# Side-chain swaps in an antibody against acylphosphatase

The binder, an antibody Fv, covers two neighbouring loops of acylphosphatase, one rich in glycine and the other bearing a tryptophan, along with the edges of nearby helices and strands.

Target: MNQTKPVKKHVYISGRVQGVGFRSFLKSNAARIGINGWVKNLPDGRVEAVFAGEKEKVARILQLAKEGPAWARVDNIEEEDQPYKNDYNGFKIKF

Starting binder: VH: EVQLVQSGAEVKKPGSSVKVSCKASGYTFSDGILSWVRQAPGQGLEWMGVIFLSKGLTNYAQKFQGRVTITADESTSTAYMELSSLRSEDTAVYYCARPDPSIGTALDYWGQGTLVTVSS VL: NFMLTQPHSVSESPGKTVTISCTRSSGSIDDNFVQWYQQRPGSAPTTVIYEDNKRHSGVPDRFSGSIDSSSNSASLTISGLKTEDEADYYCQSLDESIAGMVFGGGTKLTVL

Every structure and binding outcome here is a computed prediction, not a measurement. Binder residues are marked HC (heavy chain) or LC (light chain), and unmarked residues are the target's. Numbering is sequential along each chain. Each mutant is built on and compared with the incumbent, the best design so far.

## LC N to D at position 32

LC N32 only grazes G19, V20 and G21. Is aspartate a predicted gain or loss for binding?

Prediction: Seemingly a loss. The mutant cannot be placed reliably. A charge may be unwelcome beside this uncharged stretch.

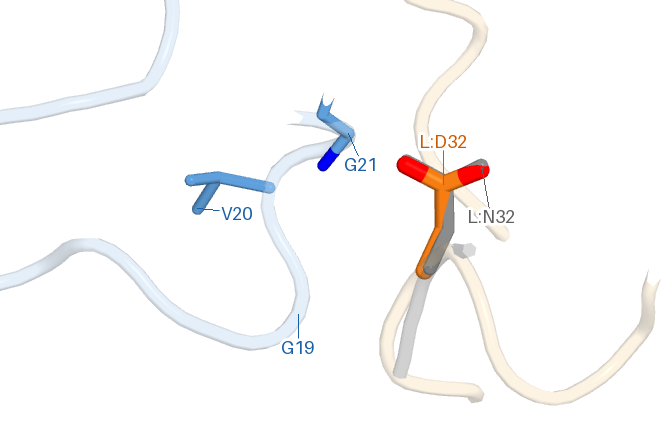
LC N to D at position 32, with the old side chain gray, the new one orange, and target G19, V20 and G21 blue. The close-ups each come from a single predicted structure, whose polar contacts are dashed; the description keeps to bonds found in a majority of the models.

## HC I to M at position 33, LC N to T at position 32

HC I33 rests against W71, while LC N32 skims G19, V20 and G21. Is this pair bad news for modelled binding?

Prediction: No, it's very good news, and both swaps enter the new incumbent. HC M33 still meets W71, and LC T32 settles against G19 and V20. LC E96 gains F25, while HC T105 slips from W71. Branched threonine may fit the loop better, but this mutant alone cannot apportion credit.

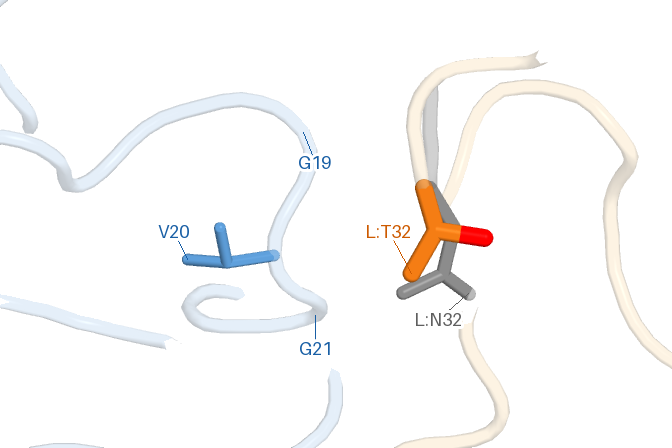
LC N to T at position 32, with G19, V20 and G21.

## LC D to E at position 31

LC D31 hydrogen-bonds to S24 and, backbone to backbone, to G21. Is glutamate harmful or helpful?

Prediction: Neither, apparently, so the incumbent stays. Both bonds persist, suggesting room for the extra methylene.

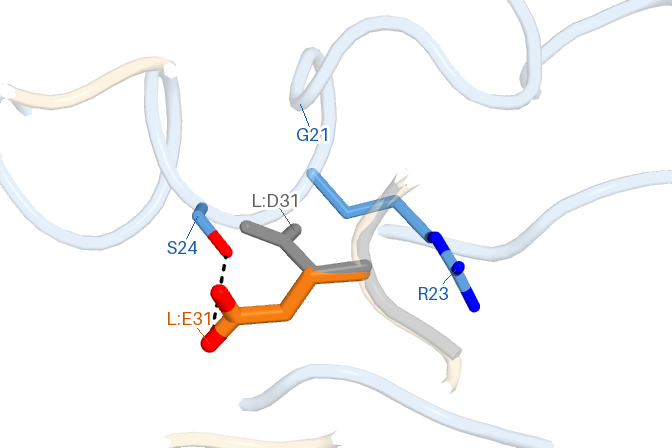
LC D to E at position 31, with G21, R23 and S24.

## HC P to N at position 101, LC D to K at position 30

HC P101 brushes R16 and R73, and the LC D30 backbone hydrogen-bonds to R23. Is this mutant expected to bind less or more avidly?

Prediction: Far less avidly. No dependable pose emerges. Lysine may repel R23, or losing proline may loosen the HC loop.

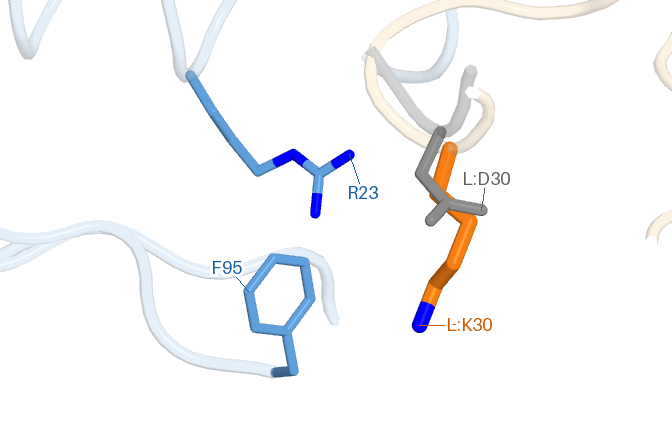
LC D to K at position 30, with R23 and F95.

## HC T to R at position 105

HC T105 lies at the fringe of R16, V20 and W71. Is arginine a gain or a loss?

Prediction: Seemingly a large loss. Arginine presses against R16 and V20, and repulsion from the positive R16 probably outweighs the added contact.

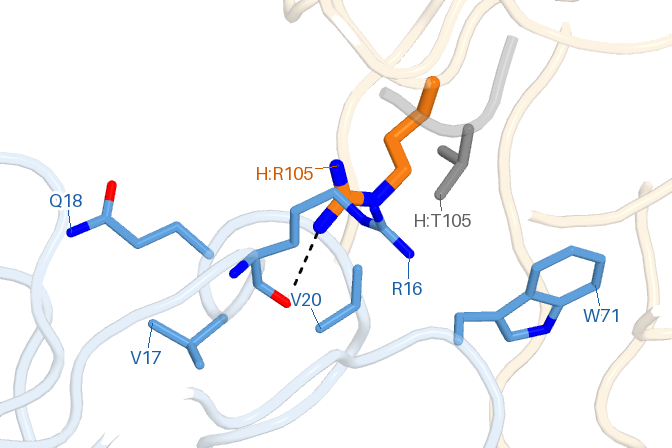
HC T to R at position 105, with R16, V20 and W71.

## LC D to L at position 31

LC D31 bonds with G21 and S24. Is leucine bad news for predicted binding?

Prediction: No, neither good nor bad, and the incumbent stays. Both bonds give way to one from the leucine backbone to R23. LC D30 reaches F95, the LC A99 backbone bonds to W71, LC E96 trades G21 and F25 for S24, and LC T32 loses V20. These shifts may cancel out.

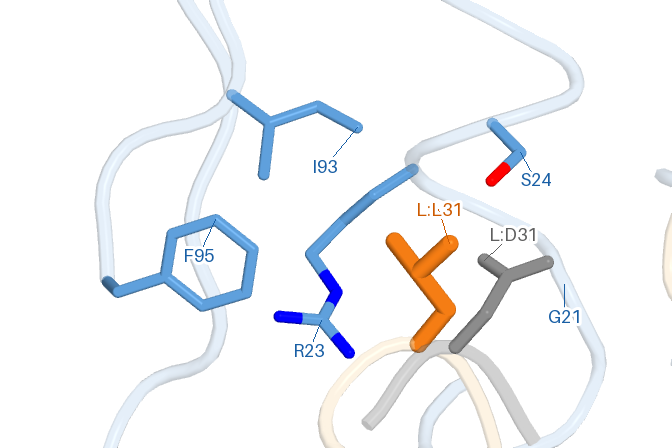
LC D to L at position 31, with G21, R23, S24 and F95.

## LC D to H at position 31, LC F to S at position 33

LC D31 bonds with G21 and S24. LC F33 covers Q18 and G19 and shares a backbone hydrogen bond with G19. Is the pair harmful or helpful?

Prediction: Very harmful, apparently. Histidine keeps only S24, and serine only G19. LC T32 loses G19 and V20, and LC E96 loses G21. Removing the phenyl ring may unsettle the loop, though neither swap is isolated.

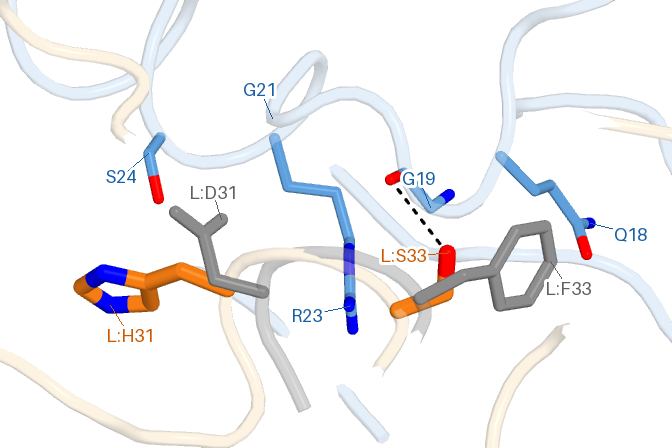
LC D to H at position 31 and F to S at position 33, with Q18, G19, G21 and S24.

## LC F to R at position 33

LC F33 lies across Q18 and G19. Is the arginine mutant expected to bind less or more avidly?

Prediction: Far less avidly. Arginine retains the G19 contacts and replaces packing against Q18 with a hydrogen bond, while HC K55 adds a bond to the E67 backbone. Polar bonds seem a poor substitute for a flat ring here.

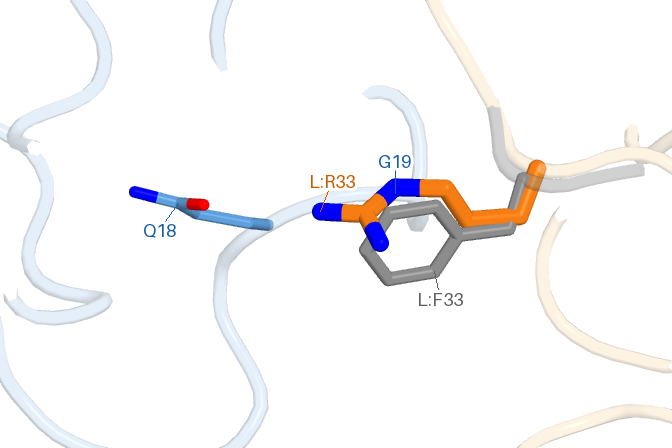
LC F to R at position 33, with Q18 and G19.

## LC E to D at position 96, LC A to D at position 99

LC E96 contacts G21, F25 and P69, while LC A99 hardly reaches A70 and W71. Are two aspartates a gain or a loss?

Prediction: Seemingly a large loss. The pose is uncertain. Shorter reach, a new charge near W71, or both could be responsible.

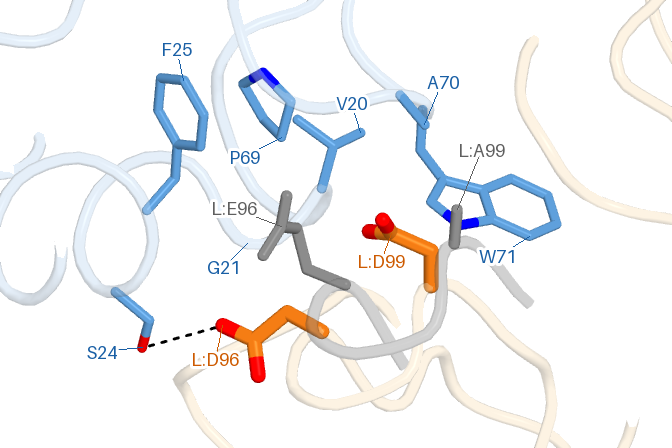
LC E to D at position 96 and A to D at position 99, with G21, F25, P69 and W71.

## HC F to L at position 52, LC L to D at position 94

HC F52 sits against A70 and W71, and LC L94 against V20 and W71. Are these swaps bad news for modelled binding?

Prediction: Yes, very bad news. The mutant finds no convincing placement. Burying aspartate among nonpolar groups is plausibly costly, as is losing the ring.

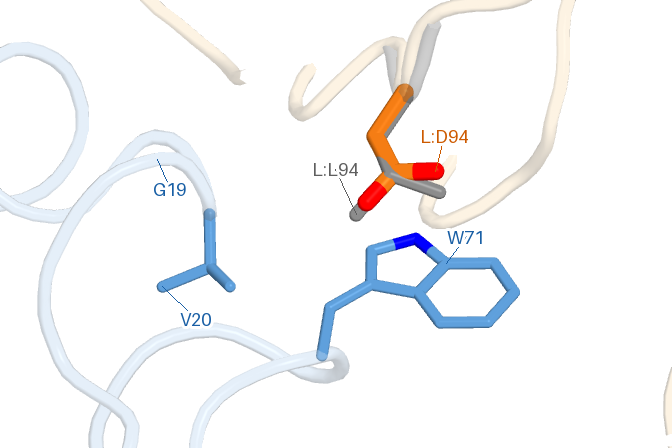
LC L to D at position 94, overlaid on the incumbent's pose, with G19, V20 and W71.

## HC F to M at position 52, LC D to T at position 31

HC F52 contacts A70 and W71, and LC D31 bonds with G21 and S24. Is this combination harmful or helpful?

Prediction: Very harmful, apparently. Methionine keeps only W71, and threonine only G21. The earlier tolerance at LC position 31 casts suspicion on the lost ring, without proving it responsible.

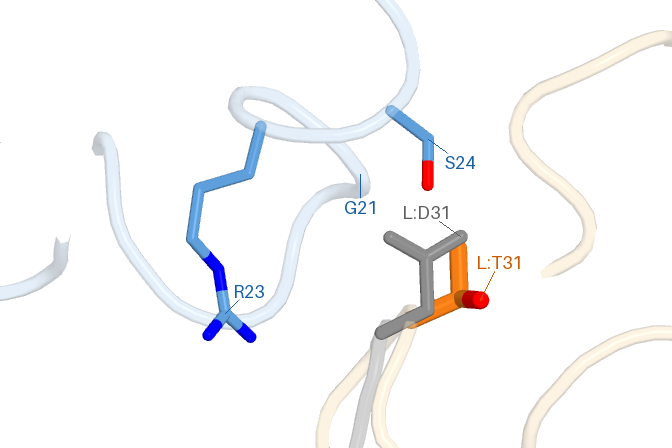
LC D to T at position 31, with G21, R23 and S24.

## HC K to L at position 55

HC K55 hydrogen-bonds to the backbone of A70 and A72. Is the leucine mutant expected to bind less or more avidly?

Prediction: Far less avidly. Leucine makes no lasting contact, and HC V50 loses W71. The likely cause is that leucine's side chain cannot donate hydrogen bonds to backbone carbonyls.

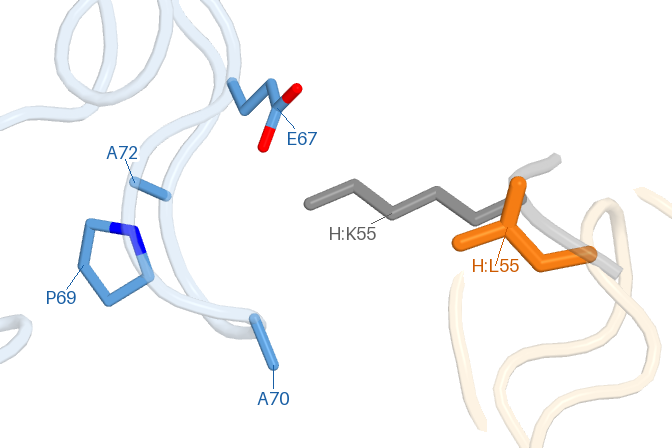
HC K to L at position 55, with E67, P69, A70 and A72.

## HC M to I at position 33

HC M33 leans on W71. Is returning to isoleucine a gain or a loss?

Prediction: Seemingly a gain, making this mutant the incumbent. Isoleucine also meets W71, perhaps more snugly for being less flexible, and HC K55 adds a bond to the P69 backbone. Only the threonine at LC position 32 now differs from the start, so the earlier gain traces to that swap.

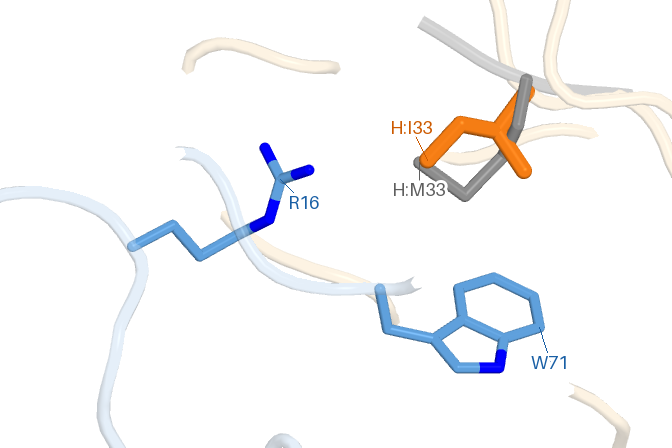
HC M to I at position 33, with R16 and W71.

## LC E to D at position 96

LC E96 spans G21, F25 and P69. Is aspartate alone bad news for predicted binding?

Prediction: Yes, it's bad news. Only the G21 contact remains. With charge unchanged, length appears to be what matters.

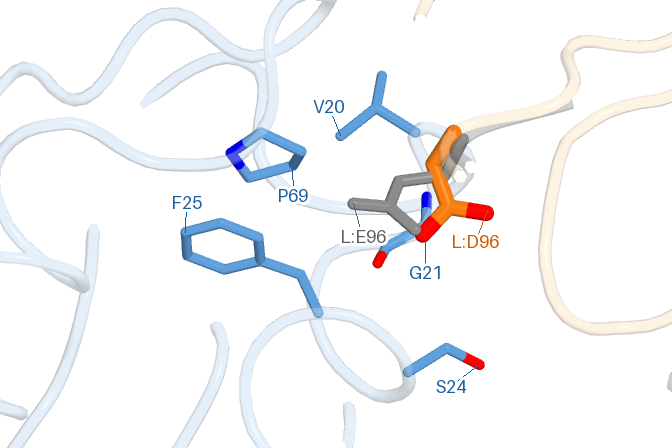
LC E to D at position 96, with G21, F25 and P69.

## HC T to Q at position 105

HC T105 makes only glancing contact with R16, V20 and W71. Is glutamine harmful or helpful?

Prediction: Harmful, apparently. Glutamine bonds to the backbone of Q18 and G19, but HC K55 loses P69. Like arginine, it may be too long for this spot.

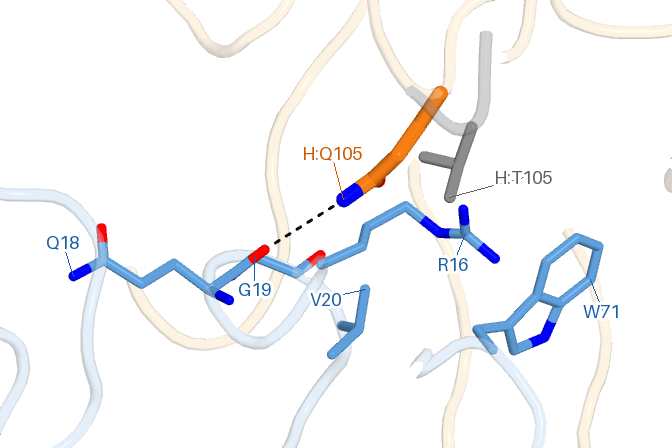
HC T to Q at position 105, with R16, Q18, G19 and W71.

## HC K to L at position 55, alongside HC I33

HC K55 now bonds to the backbone of P69, A70 and A72. In this setting, is the leucine mutant expected to bind less or more avidly?

Prediction: Far less avidly. Leucine again has no stable hold on the target, which points to the same missing bonds.

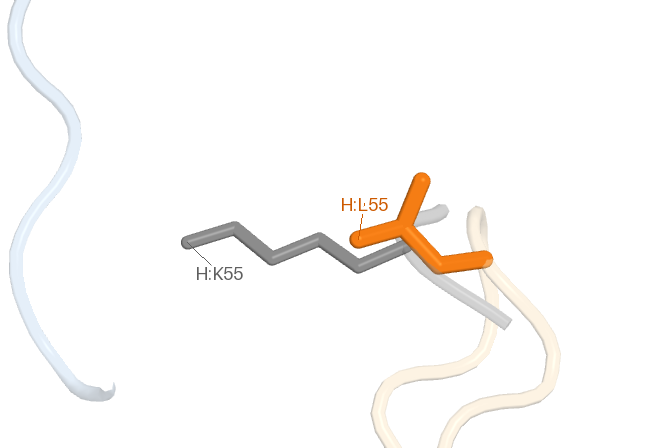
HC K to L at position 55, with the incumbent overlaid on the mutant's pose and no target residue near enough to draw.

## What the predictions favor

Best design: VH: EVQLVQSGAEVKKPGSSVKVSCKASGYTFSDGILSWVRQAPGQGLEWMGVIFLSKGLTNYAQKFQGRVTITADESTSTAYMELSSLRSEDTAVYYCARPDPSIGTALDYWGQGTLVTVSS VL: NFMLTQPHSVSESPGKTVTISCTRSSGSIDDTFVQWYQQRPGSAPTTVIYEDNKRHSGVPDRFSGSIDSSSNSASLTISGLKTEDEADYYCQSLDESIAGMVFGGGTKLTVL

It carries one swap, LC N to T at position 32, and is predicted to bind far better than the start, with a confidently modelled interface.

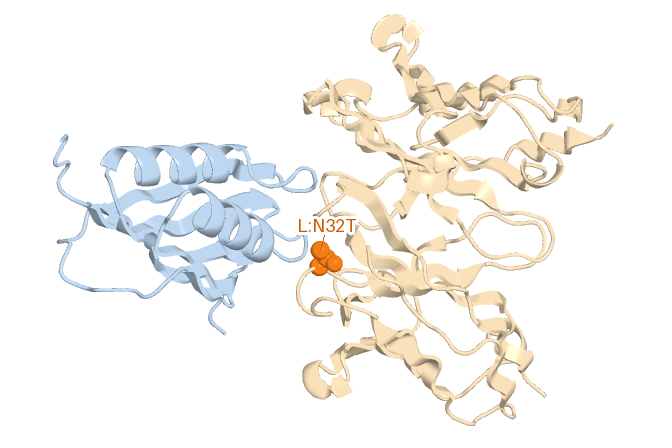
The final complex, with the target pale blue, the binder pale orange and the swapped LC T32 as orange spheres.

Around W71, the predictions favor a nonpolar cradle of HC I33, HC V50, HC F52, LC L94 and LC M101, with HC K55 donating hydrogen bonds to the neighbouring backbone. Along Q18 to G21, they favor small, neutral LC T32 and aromatic LC F33, while LC E96 supplies the length to reach F25 and P69. LC position 31 tolerates glutamate or leucine.

They disfavor long side chains at HC position 105, especially a positive one near R16, as well as aspartate at LC positions 32 and 96 and the loss of HC K55 or the LC F33 ring. Keeping HC F52, HC P101, LC D30, LC L94 and LC A99 also looks prudent, though that evidence comes only from paired swaps.